The target is a bacterial SIS domain-containing protein. Its binding site spans several helices and adjoining loops, mixing charged side chains, small nonpolar patches and exposed backbone.

Target sequence: MNGEHFFHRYFETVAEKLDDIDPAELVRVAAMVRQACSSGNKVILVGNGGSAAMASHVAVDLTKTAGIRAVNFNEADLLTCFANDYGYENWVSKALEFYADPGDLVVLISSSGVSENMVNGAEQAAALGLTAITLSGFSPDNPLRQLGDLNLWVASDSYNTVEMTHHVWLLAVVDYLIEMDG

Starting minibinder, 65 residues: MTELEKLKLELIPLVARTRELLDAQYENGTPEIDAEILSVQAQQKVVVDKIRAQKAIDKAEKAAN

The binder's first helix lies against target Arg28, Ala31 and the stretch from Arg145 to Asp149. Its second follows the target helix from Asn120 to Ala127. All structures and changes in binding described here are computational predictions, unconfirmed by measurement. Each design is made from the best one so far, called the parent sequence.

## Design 1

What happens with Arg19Met, Leu22Phe and Lys59His together? The design ranks far worse than the parent sequence. Binder Arg19 originally hydrogen-bonds to the backbone of target Arg145, Leu147 and Gly148, Leu22 rests against target Asp149, and Lys59 forms a salt bridge with target Glu89. The variant cannot be placed reliably, but methionine's inability to donate those hydrogen bonds is a plausible cost.

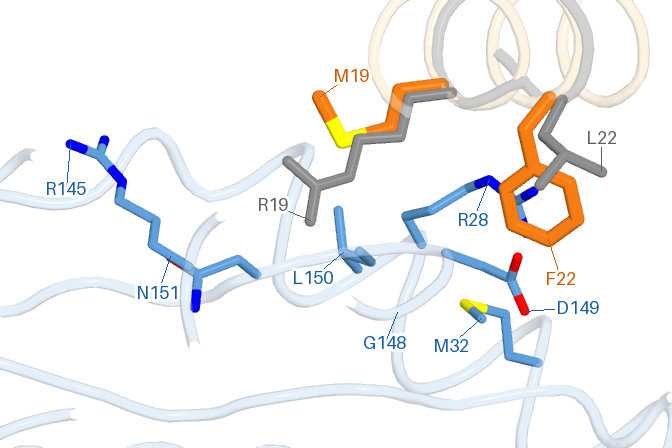
Arg19Met and Leu22Phe overlaid on the parent pose near target Arg28, Arg145 and Asp149, with old side chains gray, new ones orange and target residues blue. Dashes in these pictures mark polar contacts in a single prediction; some don't hold up in repeat predictions, and the text doesn't count them.

## Design 2

How does Arg19Glu fare alongside Asp49Glu? The pair scores far below the parent sequence, with no dependable pose. Binder Asp49 only grazes target Ala127. The likelier problem is binder position 19, where a negative carboxylate would face backbone oxygens and target Asp149.

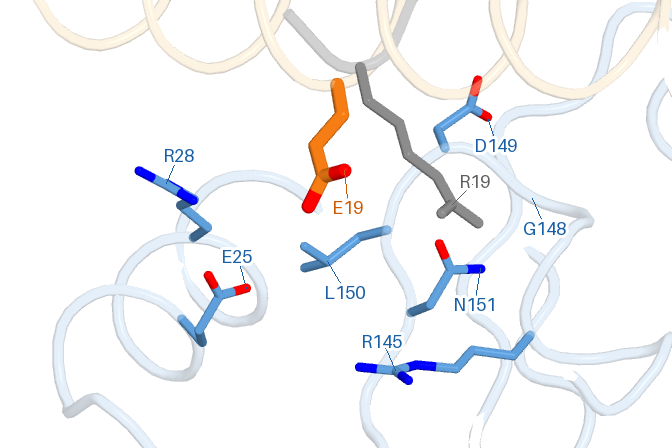
Arg19Glu near target Arg145, Gly148 and Asp149.

## Design 3

What do Leu22His, Gln44Phe and Lys59His do? They come out far behind in the prediction, and their new contacts are uncertain. Histidine, usually uncharged, may replace neither leucine's packing against target Asp149 nor lysine's pairing with target Glu89. Phenylalanine also adds bulk where binder Gln44 brushes target Ala126.

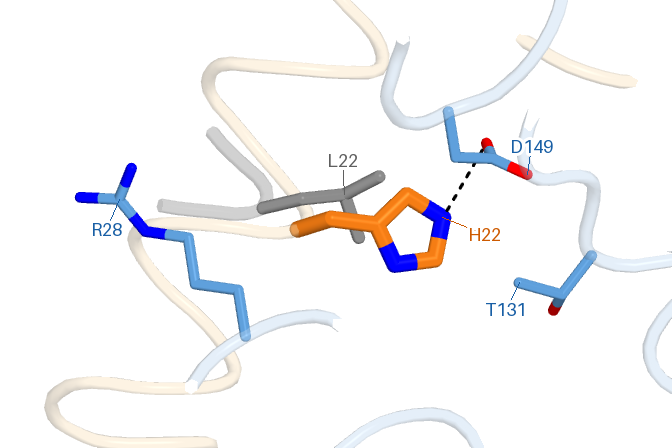
Leu22His near target Arg28, Thr131 and Asp149.

## Design 4

Does Gln41Asn with Lys45Leu make a difference? The predicted effect is strongly negative, and the binder's placement is unresolved. In the parent sequence, Gln41 has no steady partner, while Lys45 lies against target Ala127. A shorter, branched leucine may fit there poorly, though neither mutation is tested alone.

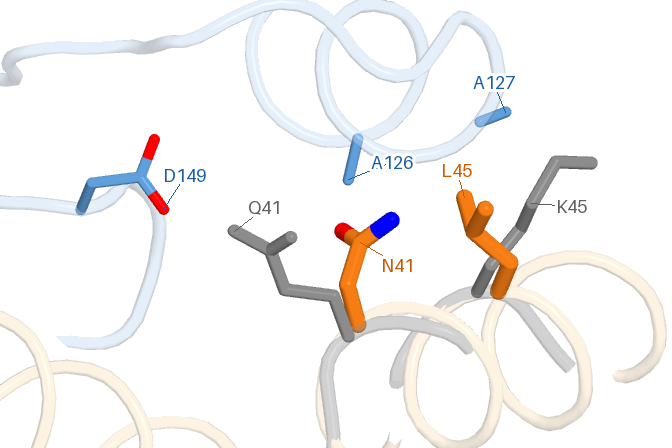
Lys45Leu and Gln41Asn overlaid on the parent pose near target Ala126, Ala127 and Asp149.

## Design 5

Where does a design with Arg19Met, Lys45Met and Val48Ala land? It scores far below the parent sequence and yields no trustworthy pose. Besides removing arginine's hydrogen-bond donors, it alters the side chain touching target Ala127 and shrinks the one touching target Glu123. Any of these could contribute.

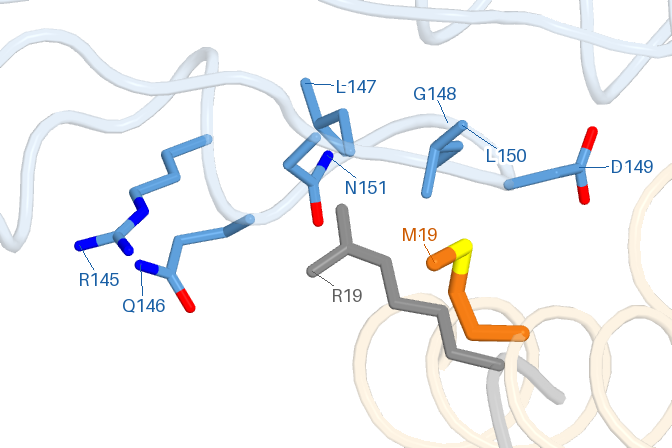
Arg19Met beside the target stretch from Arg145 to Asn151.

## Design 6

What about Val48Lys with Asp49Tyr? This pair is predicted to be very damaging. Binder Val48 sits against target Glu123, so lysine might seem a natural partner, but no reliable pose supports that pairing. The two larger side chains may instead crowd the target helix.

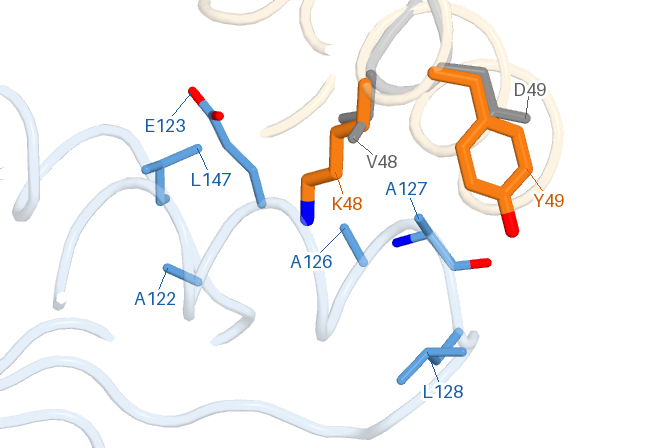
Val48Lys and Asp49Tyr overlaid on the parent pose near target Glu123, Ala126 and Ala127.

## Design 7

How does the binder respond to Gln41Val and Asp49Gly? It ranks worse, with its position uncertain. Neither original residue makes much contact, so lost interactions explain little. Glycine and valine both favor helices less than the residues they replace, which may unsettle the binder's second helix.

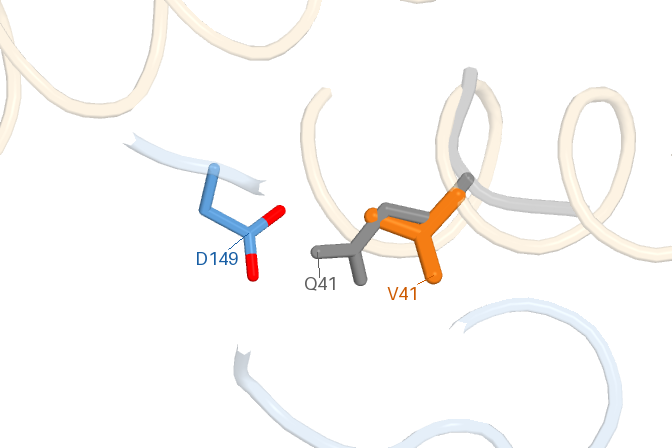
Gln41Val near target Asp149.

## Design 8

What does Gln41Tyr do alone? It is predicted to be tolerated, ranking about level with the parent sequence. Unlike glutamine, the tyrosine hydrogen-bonds to target Asp149 and leans against it. These added contacts bring no clear advantage, and the starting design remains the parent sequence.

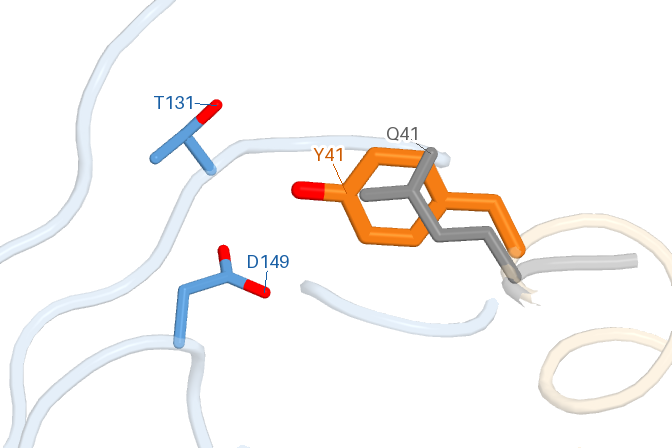
Gln41Tyr near target Thr131 and Asp149.

## Design 9

What follows from Val15Thr and Lys59Leu? The design falls far behind in the prediction and has no well-defined pose. Threonine adds polarity where valine lightly touches target Gln146 and Gly148, while leucine cannot form a salt bridge with target Glu89. Their effects cannot be separated here.

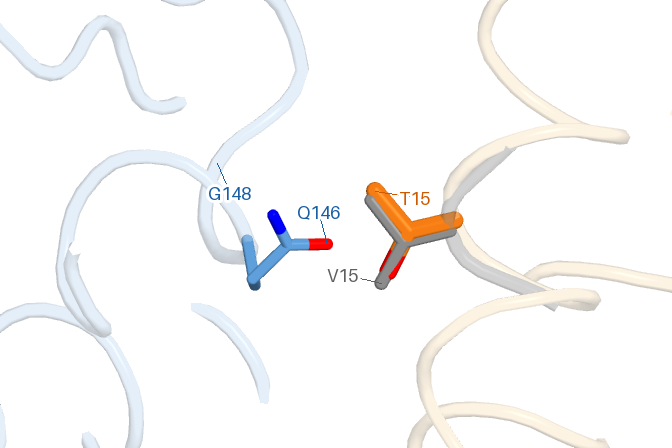
Val15Thr overlaid on the parent pose near target Gln146 and Gly148.

## Design 10

How does the single mutation Lys55Tyr compare? It scores below the parent sequence. Binder Lys55 hydrogen-bonds to target Asn120 and forms a salt bridge with target Glu123. Tyrosine's placement is unclear, but losing the positive charge is a likely reason.

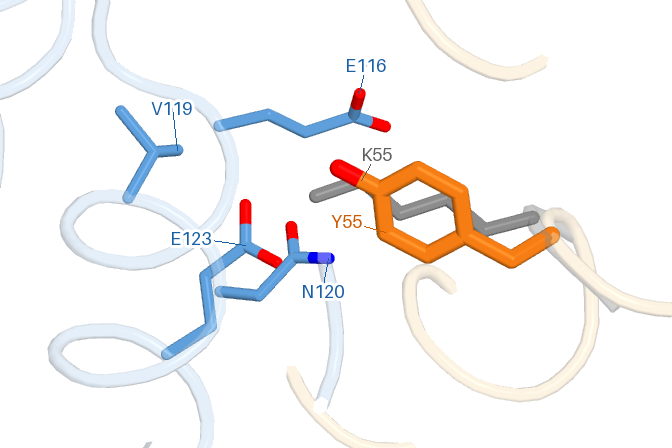
Lys55Tyr overlaid on the parent pose near target Asn120 and Glu123.

## Design 11

What comes of combining Ala16Lys, Tyr26Phe and Gln41Tyr? The design ranks far better and becomes the parent sequence. Binder position 16 has no steady contact before or after. Phe26 rests on target Arg28 and Ala31 as tyrosine did, and Tyr41 again hydrogen-bonds to target Asp149.

The contacts do not explain so large a gain. Since Gln41Tyr alone is neutral, the improvement presumably needs at least one of the other mutations, perhaps acting together with it.

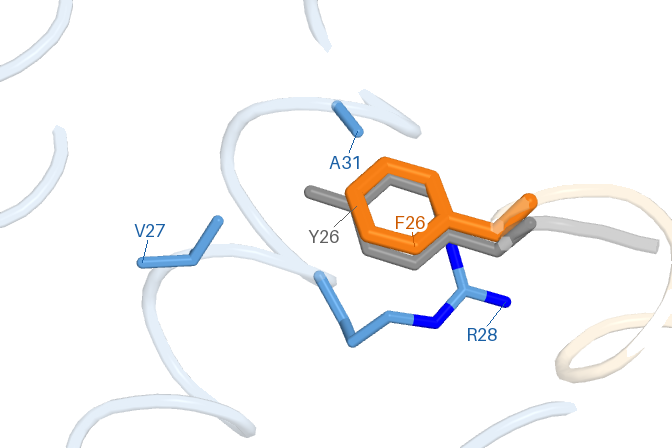
Tyr26Phe near target Val27, Arg28 and Ala31.

## Design 12

How do Arg19Gln, Asp49Pro and Lys55Thr affect this parent sequence? Their predicted effect is strongly negative, leaving no credible pose. Glutamine probably cannot reproduce arginine's bonds to the target backbone, and threonine lacks the charge to pair with target Glu123. Proline may also distort the binder's second helix.

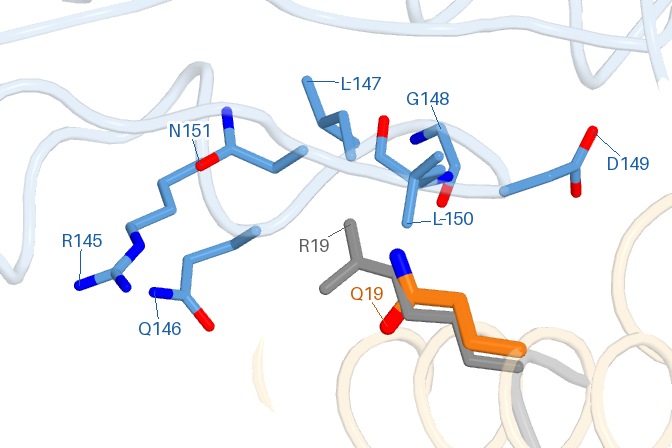
Arg19Gln overlaid on the parent pose beside target Arg145 to Asn151.

## Design 13

What is the effect of Asp23Glu with Arg52Gln? The pair comes out ahead in the prediction, and both mutations are carried forward. Binder position 23 trades a salt bridge with target Arg28 for packing against it. Position 52 gives up its hydrogen bond to target Gln124 and now only skims that helix.

Elsewhere, binder Lys8 gains a salt bridge with target Glu123, Phe26 reaches target Val27, and Lys45 hydrogen-bonds to the backbone of target Ala127. Binder Val48 loses its packing against target Glu123, and Lys59 its bridge to target Glu89. The benefit may come from this wider rearrangement, though neither mutation can be credited alone.

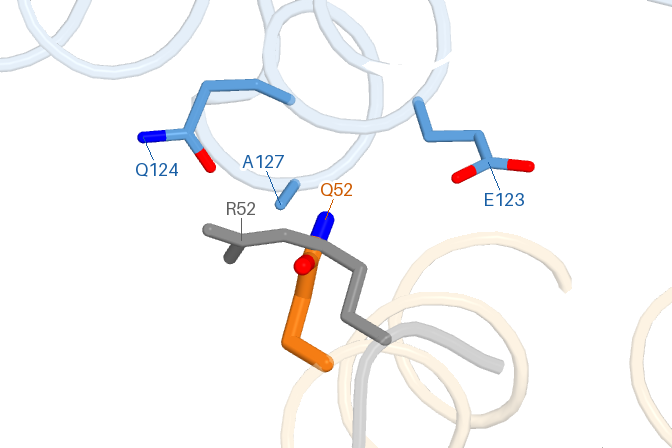
Arg52Gln near target Glu123, Gln124 and Ala127.

## Design 14

Where do Ile12Val and Lys55Val leave the binder? It scores far below the parent sequence and cannot be positioned with confidence. Trimming binder Ile12 may loosen its fit against target Gln146, while valine at position 55 offers no polar group to target Asn120 or Glu123.

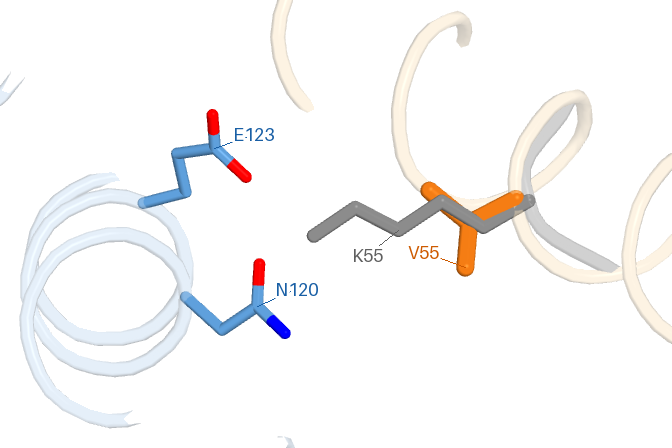
Lys55Val overlaid on the parent pose near target Asn120 and Glu123.

## Design 15

What happens when Lys8Glu accompanies Ile51Gln? The combination is predicted to be very damaging, and its pose is uncertain. Binder Lys8 pairs with target Glu123, which Ile51 merely brushes. Reversing the charge at position 8 plausibly turns attraction into repulsion, although Ile51Gln may contribute too.

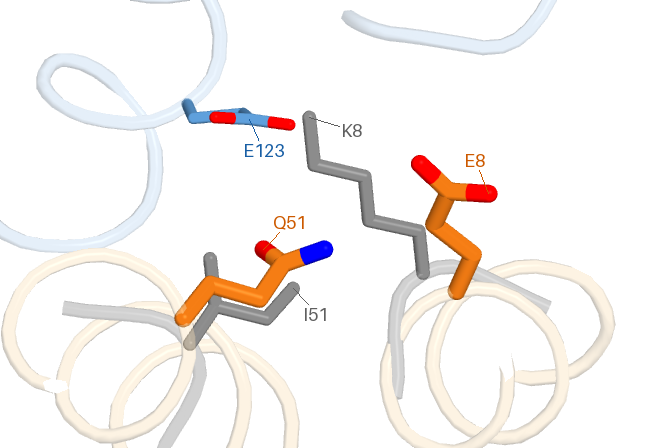
Lys8Glu and Ile51Gln near target Glu123.

## Design 16

How does Lys8Arg fare? It ranks better and is kept. Arginine retains the salt bridge with target Glu123 and adds a hydrogen bond to target Asn120, probably because its broad guanidinium group can reach both. Binder Gln52 also gains a hydrogen bond to target Gln124.

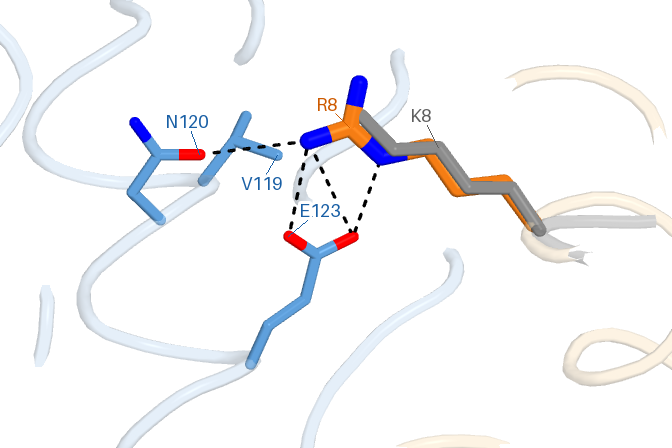
Lys8Arg near target Val119, Asn120 and Glu123.

## What the target wants

Design 16 is the best overall, ranking far better than the start with a confidently predicted interface. It carries Lys8Arg, Ala16Lys, Asp23Glu, Tyr26Phe, Gln41Tyr and Arg52Gln.

Final sequence: MTELEKLRLELIPLVKRTRELLEAQFENGTPEIDAEILSVYAQQKVVVDKIQAQKAIDKAEKAAN

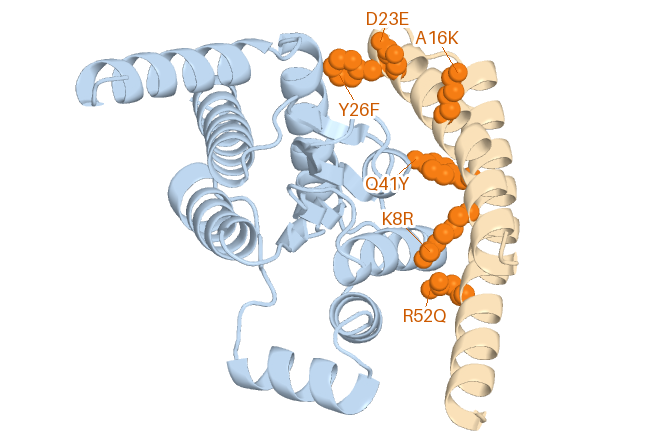
The final complex, with the target pale blue, the binder pale orange and side chains that differ from the start as orange spheres.

The predictions favor long, positive side chains at binder positions 8 and 55, facing target Asn120 and Glu123. Single mutations support arginine at the former and lysine at the latter. They also favor binder Arg19 against the backbone of target Arg145, Leu147 and Gly148: every design replacing it ranks far worse, though each carries other mutations.

Around these, the favored binder packs Ile12, Val15 and Leu22 along target Gln146 to Asp149, Phe26 against target Val27, Arg28 and Ala31, and compact Val48 against target Ala126 and Ala127. Binder Glu23 rests on target Arg28, while Tyr41, Lys45 and Gln52 hydrogen-bond to target Asp149, Ala127 and Gln124, respectively. Their individual contributions are less certain.

The predictions argue against acidic residues at binder positions 8 and 19, uncharged ones at 19 and 55 and, more tentatively, glycine or proline within the second helix. They do not favor preserving every salt bridge, since the best design does without the original ones to target Arg28 and Glu89.